The target is a PadR family transcriptional regulator from Thermoprotei.

Target sequence: MDESKLNKVIEKILKDIRIGFYQLIVLKIIVDKGQLHGYAVRKAIQDLSSGRLNPSESTIYDTLKKLEKYGLIEGFWAQSPLGGPMRKYYKAKKEAKMILDQVLKELEELNKIIKGSKDD

Starting binder sequence: SDDDEEEEELVRILDRSIRWLIRALRRRNEEAVDEILSQMYEAAMELPEDVARRVLRRALREIRRTAPPDPLTDRVLRRIRRFRRLIRRYRR

Predicted starting complex, target first:
Amino acid sequence: MDESKLNKVIEKILKDIRIGFYQLIVLKIIVDKGQLHGYAVRKAIQDLSSGRLNPSESTIYDTLKKLEKYGLIEGFWAQSPLGGPMRKYYKAKKEAKMILDQVLKELEELNKIIKGSKDD
Amino acid sequence: SDDDEEEEELVRILDRSIRWLIRALRRRNEEAVDEILSQMYEAAMELPEDVARRVLRRALREIRRTAPPDPLTDRVLRRIRRFRRLIRRYRR
């Protein structure tokens, strides 16, 4: 398999995995920042990944809606203090950090399966 | 009803965003354009499909009428047309 074909397979696998991880990435950003509007969340993903992640508007919207449905974030429309267009802001609910930490712990256990971790 | 009031508020949010988008286009402020388009997408996705598509069609007409005829405006028109197609397909 040449490098071009290898890179295509890698990208395909990573694309599938990223869809599942966006909930965690978005939740962590909102928990860390306290409150953000949707455009800022998308920019934060790009910045934190050094441009390696460029989720679409629909991906971000779907992710935010799922987190709202789970009760982990709350969305509300508000105008910036400087005026301008309305923005939909999202803030973390008080349970969000605890749930995020618990899910990250479960992911660590799954990662051990993939890496074949050894008891030392 | 509560649903009608929420719908009317979202339409007002979109109409406000259209006005600010045109101002950003006149100033050629690409970052503001990008942010406002993202906000319009969020509002439109919370509306019933037919309402969202009508408001976005109105946005296309208003932008064609009042925004400078330049490449940035052309990109915005294409992006709003893409939003209208996505809304139809997203509702499945």

All structures and binding effects described here were computed, and none was measured.

## Variant 1: S38M and E42I

The binder substitutions S38M and E42I, both in helix 2, together ranked better than the starting design. S38 had rested against the target's Y39 and hydrogen bonded to its E57. Methionine gave up that bond but reached further, lying against target G38, Y39, E57 and I60. At position 42, isoleucine lost the glutamate's hydrogen bond to target Y90, kept the contact with W77 and added Y61 and K88. Nearby, binder Q39 gained a hydrogen bond to the backbone of target K88.

Nonpolar side chains probably suit this patch because they cover its aromatic and aliphatic surfaces without burying polar groups. Neither substitution was tested alone, so the credit is shared. This variant became the working design.

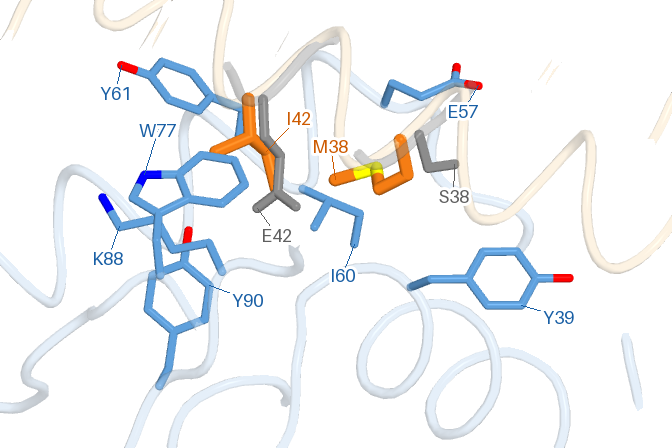
E42I and S38M near target Y39, E57, I60, Y61, W77, K88 and Y90, with old side chains in gray, new ones in orange and target residues in blue. Dashes in these pictures mark polar contacts in a single prediction; the text goes by what most predictions agree on, which may be fewer bonds.

## Variant 2: E35M and M38N

With E35M and M38N in the binder, predicted affinity fell sharply. E35 had formed a salt bridge with target R87 while touching H37 and Y39, whereas methionine only leaned on R87. N38 just grazed target E57, abandoning the broad surface that M38 had covered. Binder E31 and D34 also lost contact with target Y39. Removing a charge pair and shortening a well-packed side chain could each have been costly, and the working design kept E35 and M38.

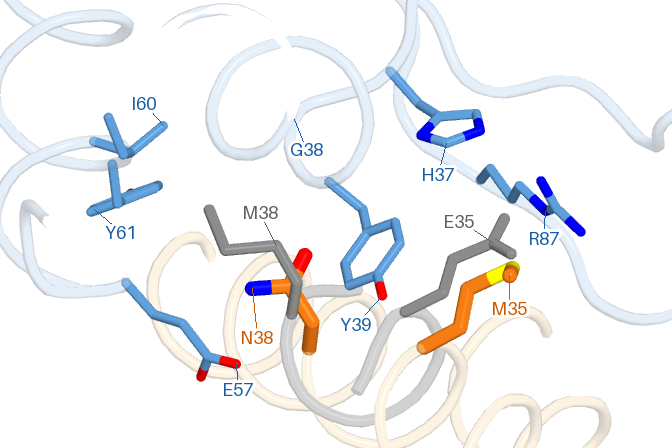
M38N and E35M with target H37, G38, Y39, E57, I60, Y61 and R87.

## Variant 3: W20Y and E46Y

Next came W20Y in binder helix 1 and E46Y in helix 2, a pair that ranked far worse than the working design. Y20 sat on the target loop residues G84 and P85, as the tryptophan had. Y46 hydrogen bonded to target E68 and K88, but the glutamate's salt bridge to K88 and hydrogen bond to W77 were gone. The new bonds may have been a poor exchange for the charge pair, or the smaller ring at position 20 may have covered the loop less well. Neither substitution was kept.

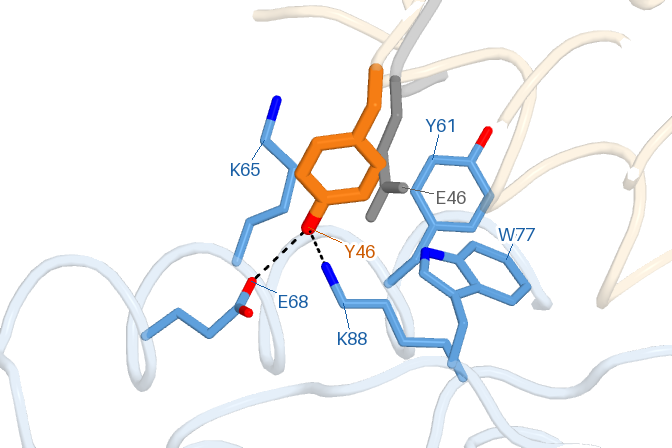
E46Y with target Y61, K65, E68, W77 and K88.

## Variant 4: E35D

On its own, the binder substitution E35D was predicted to be advantageous. Aspartate preserved the salt bridge to target R87 and the contact with Y39, although it no longer packed against H37 or R87 in this model. The contacts therefore do not explain the gain. One possibility is that a shorter acid, with fewer rotatable bonds, gives up less freedom when it pairs with the arginine. D35 joined the working design.

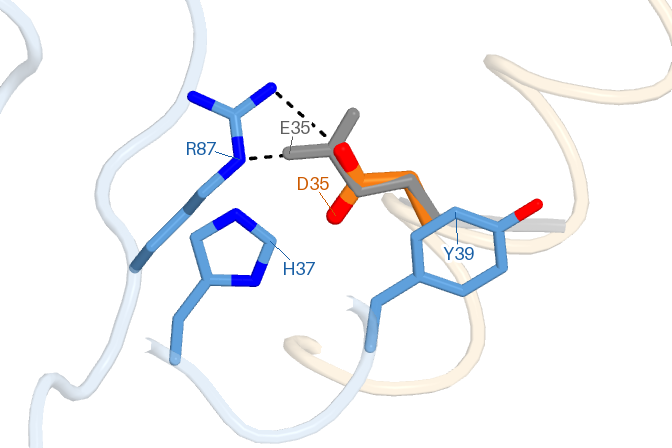
E35D beside target H37, Y39 and R87.

## Variant 5: E31F and Y41M

The predicted effect of E31F and Y41M, both in binder helix 2, was negative. E31 had lain against target Y39, which the phenylalanine hardly reached. The ring of Y41 had spanned target E57, S58 and Y61, and methionine retained only Y61. Binder M38 and F83 also came away from target E57, and binder Y90 lost its hydrogen bond to target D62. A few new contacts from the binder's C-terminal end apparently did not make up for this, and the pair was dropped.

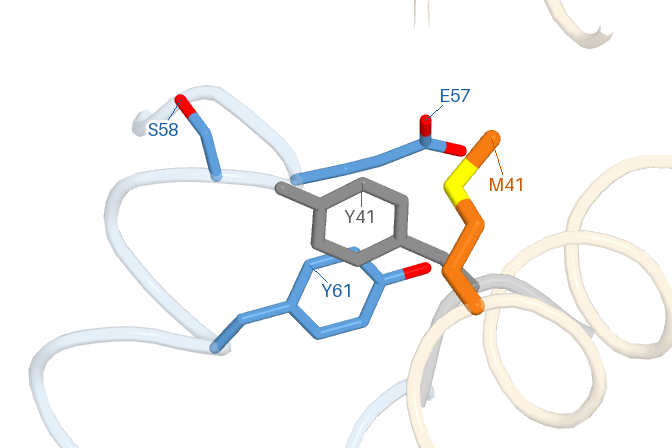
Y41M with target E57, S58 and Y61.

## Variant 6: E31S and D35L

Combining E31S with D35L in the binder was predicted to be severely damaging. The short S31 made little contact with target Y39. Leucine fitted against target Y39 and R87 but could not form the salt bridge, and binder Y41 lost its hold on target S58 and Y61. As with E35M, a nonpolar residue at position 35 accompanied a large decline. That suggests the negative charge matters, though both cases included a second substitution. The working design was unchanged.

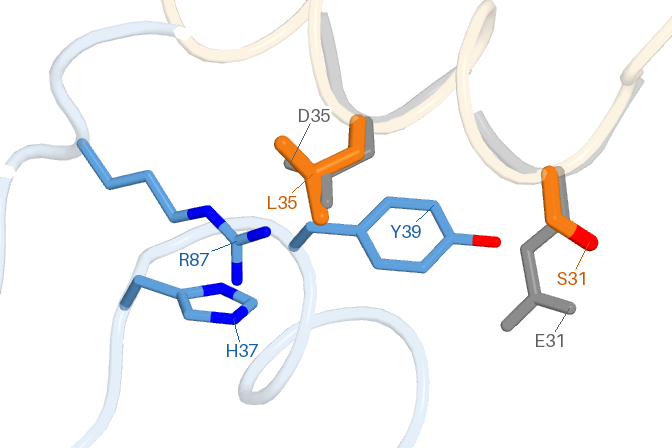
D35L and E31S near target H37, Y39 and R87.

## Variant 7: S17N and R79K

Predicted affinity rose when S17N in binder helix 1 was paired with R79K in helix 4. S17 had only brushed target P85 and M86. Asparagine packed against both and hydrogen bonded to the backbone of M86, a natural role for an amide facing a loop with exposed backbone groups. Binder R16 also gained contact with M86, and W20 formed a hydrogen bond to the backbone of target G84.

K79 kept the arginine's salt bridge to target E57 and added packing there, without the arginine's close approach to the like-charged target R42. A better grip on the loop and less repulsion are both plausible contributors. Both substitutions were carried forward.

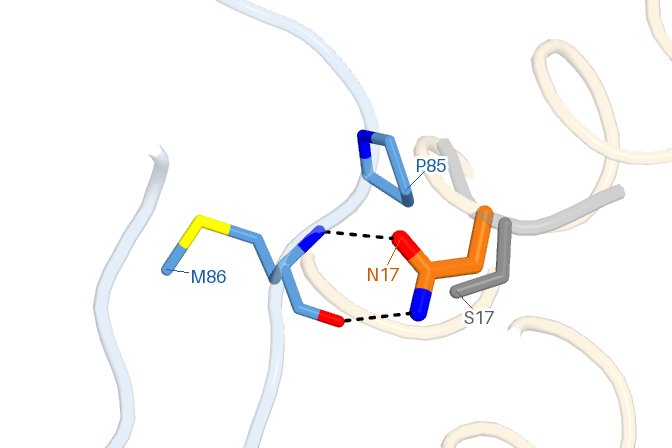
S17N next to target P85 and M86.

## Variant 8: E31R and K79D

The binder charge reversals E31R and K79D ranked worse than the working design. R31 still lay against target Y39, but D79 had no lasting contact with the target, so the lysine's salt bridge and packing with E57 disappeared. An acid is a poor partner for a glutamate, which makes position 79 the likelier cause, although E31R may have contributed. E31 and K79 stayed.

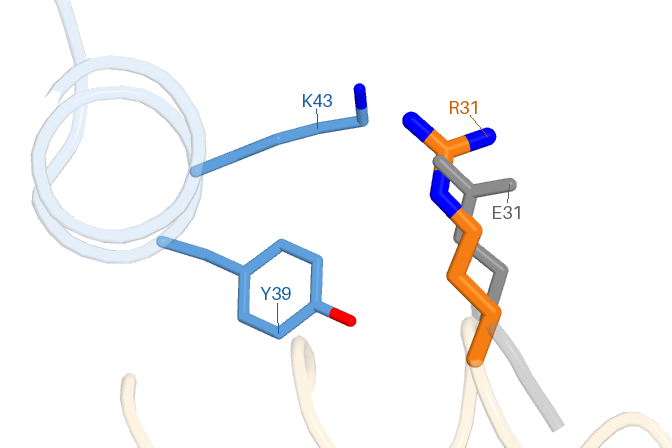
E31R with target Y39 and K43.

## Variant 9: L10V and M38R

L10V in binder helix 1, together with M38R, had a strongly negative predicted effect. The shorter valine no longer reached target W77. R38 made a salt bridge with target E57 but lost the methionine's contacts with R42 and I60, while binder E31, D34 and D35 all stopped packing on target Y39. Like N38 before it, R38 failed to reach I60, consistent with a preference for a long nonpolar side chain here. The lost leucine contact could also account for part of the decline, and the variant was set aside.

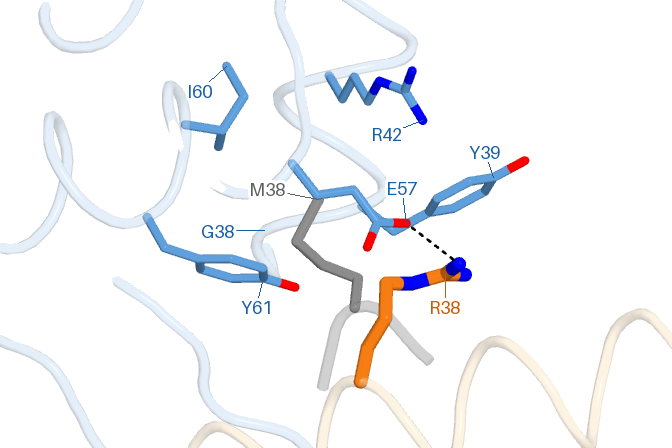
M38R among target G38, Y39, R42, E57, I60 and Y61.

## Variant 10: Q39G

Q39G, in binder helix 2, was predicted to be tolerated, ranking about level with the working design. The glutamine had packed against target R87 and hydrogen bonded to the backbone of K88, while glycine made only a glancing contact with W77. Those interactions apparently added little overall, perhaps because a hydrogen bond at an interface often just replaces one to water. With no gain, Q39 was retained.

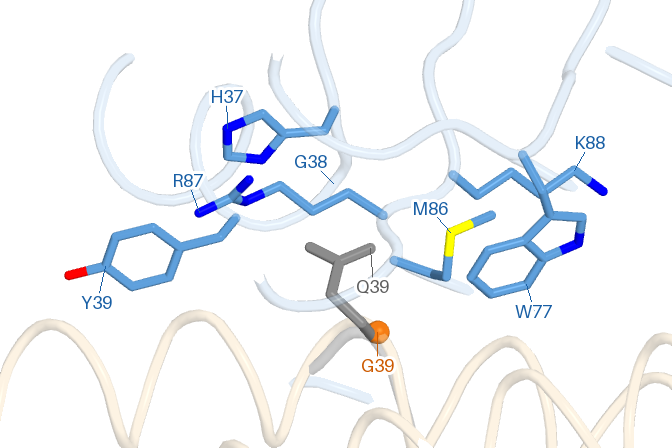
Q39G with target H37, G38, Y39, W77, M86, R87 and K88.

## Variant 11: Q39G and E46D

Making Q39G and E46D together in the binder left predicted affinity about the same. G39 again lost the glutamine's contacts. E46 had a salt bridge and packing with target K88 and a hydrogen bond to W77, but it also lay near the like-charged E68. D46 kept the K88 salt bridge, added one to target K65, hydrogen bonded to Y61 instead of W77 and no longer approached E68. These gains and losses seem to have balanced, and neither substitution was adopted.

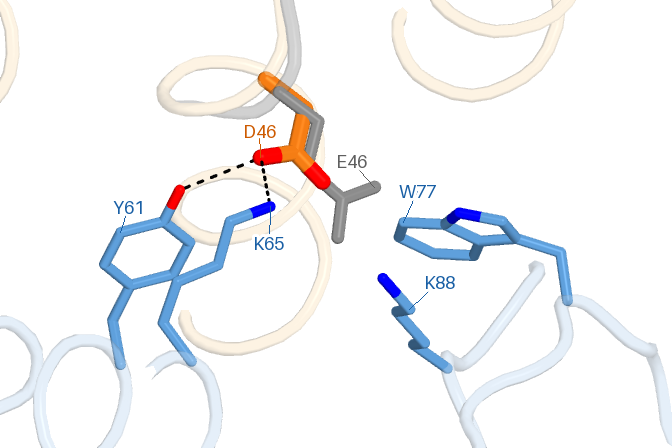
E46D with target Y61, K65, W77 and K88.

## Variant 12: R23K

The predicted effect of R23K, in binder helix 1, was neutral. Neither side chain made a persistent contact with the target. A swap that preserves charge away from the interface would be expected to matter little, and the working design kept R23.

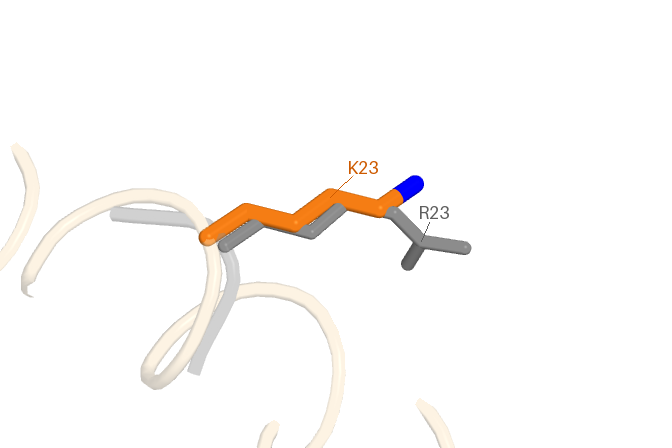
R23K, with no target residue close enough to be drawn.

## Variant 13: Y41P and A43I

A variant carrying Y41P and A43I in binder helix 2 ranked much worse. Proline scarcely touched target Y61 and gave up the tyrosine's contacts with E57 and S58. I43 packed against target W77, as alanine already had. Binder K79 and F83 also lost their packing on target E57. Proline lacks the backbone NH needed within a helix, so it may have distorted helix 2 as well as removing the ring. Crowding by the larger isoleucine cannot be excluded. Both were discarded.

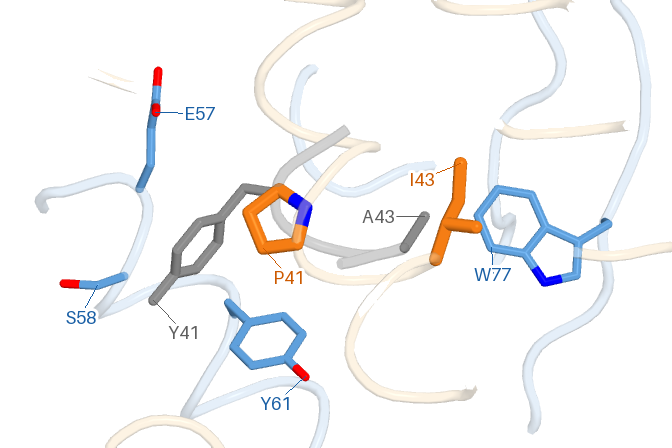
Y41P and A43I with target E57, S58, Y61 and W77.

## Variant 14: N17D and Y41W

The binder substitutions N17D and Y41W brought a steep fall in predicted affinity. W41 kept the tyrosine's contacts with target E57, S58 and Y61 and added a hydrogen bond to the E57 backbone. D17, however, only skimmed target P85 and lost both the packing and the backbone hydrogen bond with M86. The contacts from binder R16 to M86 and the hydrogen bond from W20 to target G84 vanished too.

Aspartate lacks asparagine's side-chain hydrogen bond donor, so a loosened hold on the loop is a reasonable explanation, though the bulkier tryptophan may also have carried a cost. N17 and Y41 remained.

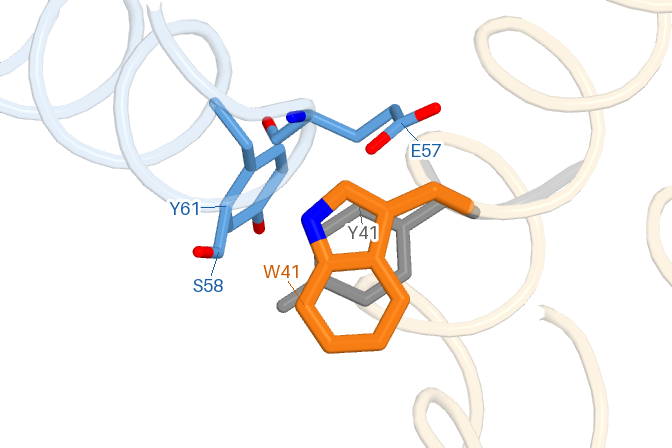
Y41W against target E57, S58 and Y61.

## Variant 15: E46D

Tested alone in the binder, E46D ranked about the same as the working design. Aspartate again formed salt bridges with target K65 and K88 and a hydrogen bond to Y61, giving up the bond to W77. Either acid therefore appears to serve here, and the extra salt bridge brought no clear predicted benefit. E46 was kept.

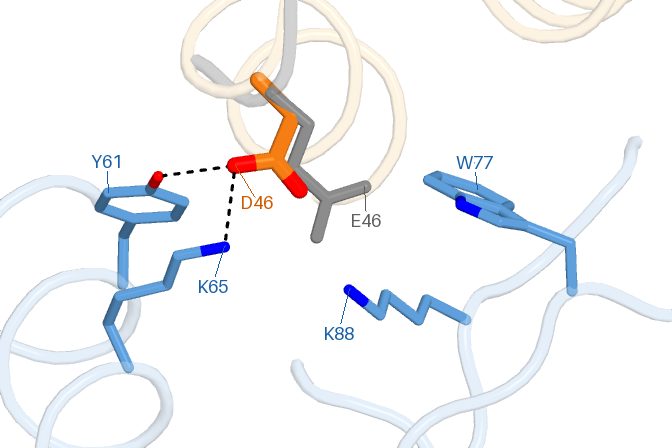
E46D beside target Y61, K65, W77 and K88.

## Variant 16: I13R and Y41R

Introducing I13R in binder helix 1 and Y41R in helix 2 was predicted to be damaging. R13 maintained the isoleucine's contacts with target W77 and M86, though it brought a charge to a largely nonpolar spot. R41 hydrogen bonded to target S58 but lost the ring's packing across E57, S58 and Y61, and binder K79 lost its salt bridge to E57. The thinner coverage of this target helix probably contributed, and the pair was not kept.

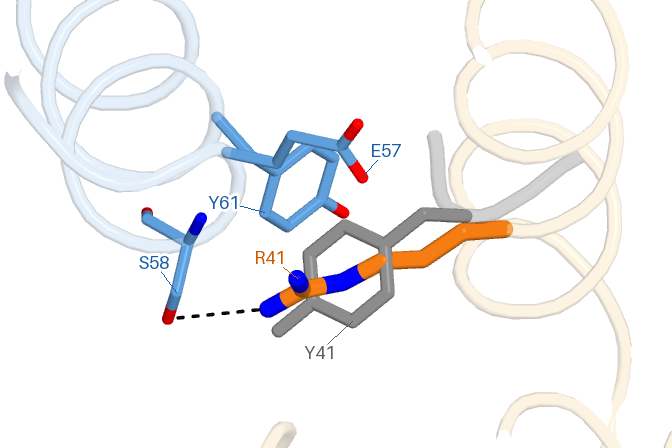
Y41R with target E57, S58 and Y61.

## The final design and what the predictions favor

The best design overall was variant 7, carrying S17N, E35D, S38M, E42I and R79K. It ranked far better than the starting design, and its interface was predicted with confidence.

Final binder sequence: SDDDEEEEELVRILDRNIRWLIRALRRRNEEAVDDILMQMYIAAMELPEDVARRVLRRALREIRRTAPPDPLTDRVLRKIRRFRRLIRRYRR

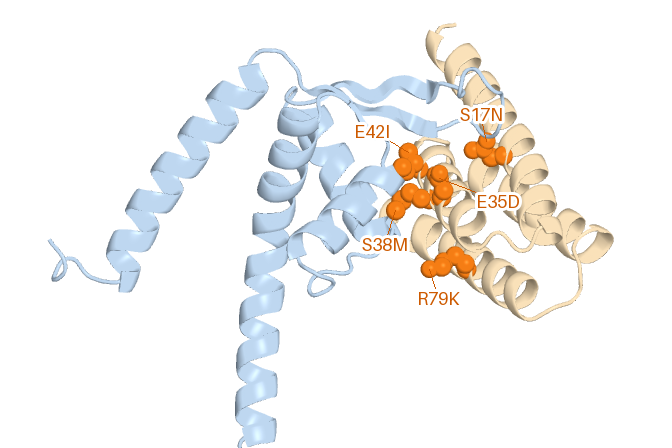
The whole final complex, with the target in pale blue, the binder in pale orange and side chains that differ from the start as orange spheres.

The predictions favor a nonpolar center on binder helix 2, with M38 reaching target Y39 and I60, and I42 lying against target Y61 and W77. Tyrosine is the preferred residue at binder position 41, across target E57, S58 and Y61. All its replacements ranked lower, though each came with another substitution. On helix 1, the favored arrangement has L10 and I13 against target W77, with the amide of N17 and the ring of W20 holding the target's G84 to M86 loop.

Around that center, the predictions favor complementary charges: an acid at binder position 35 for target R87, preferably aspartate; either acid at 46 for target K88; and a base at 79 for target E57, with lysine in the best design. Binder positions 23 and 39 tolerated the changes tried.

They argue, mostly from paired substitutions, against removing those charges, placing asparagine or arginine at 38, introducing an acid at 17, shortening L10 or putting proline in helix 2. A new hydrogen bond or salt bridge did not by itself ensure higher predicted affinity, particularly when existing packing was lost.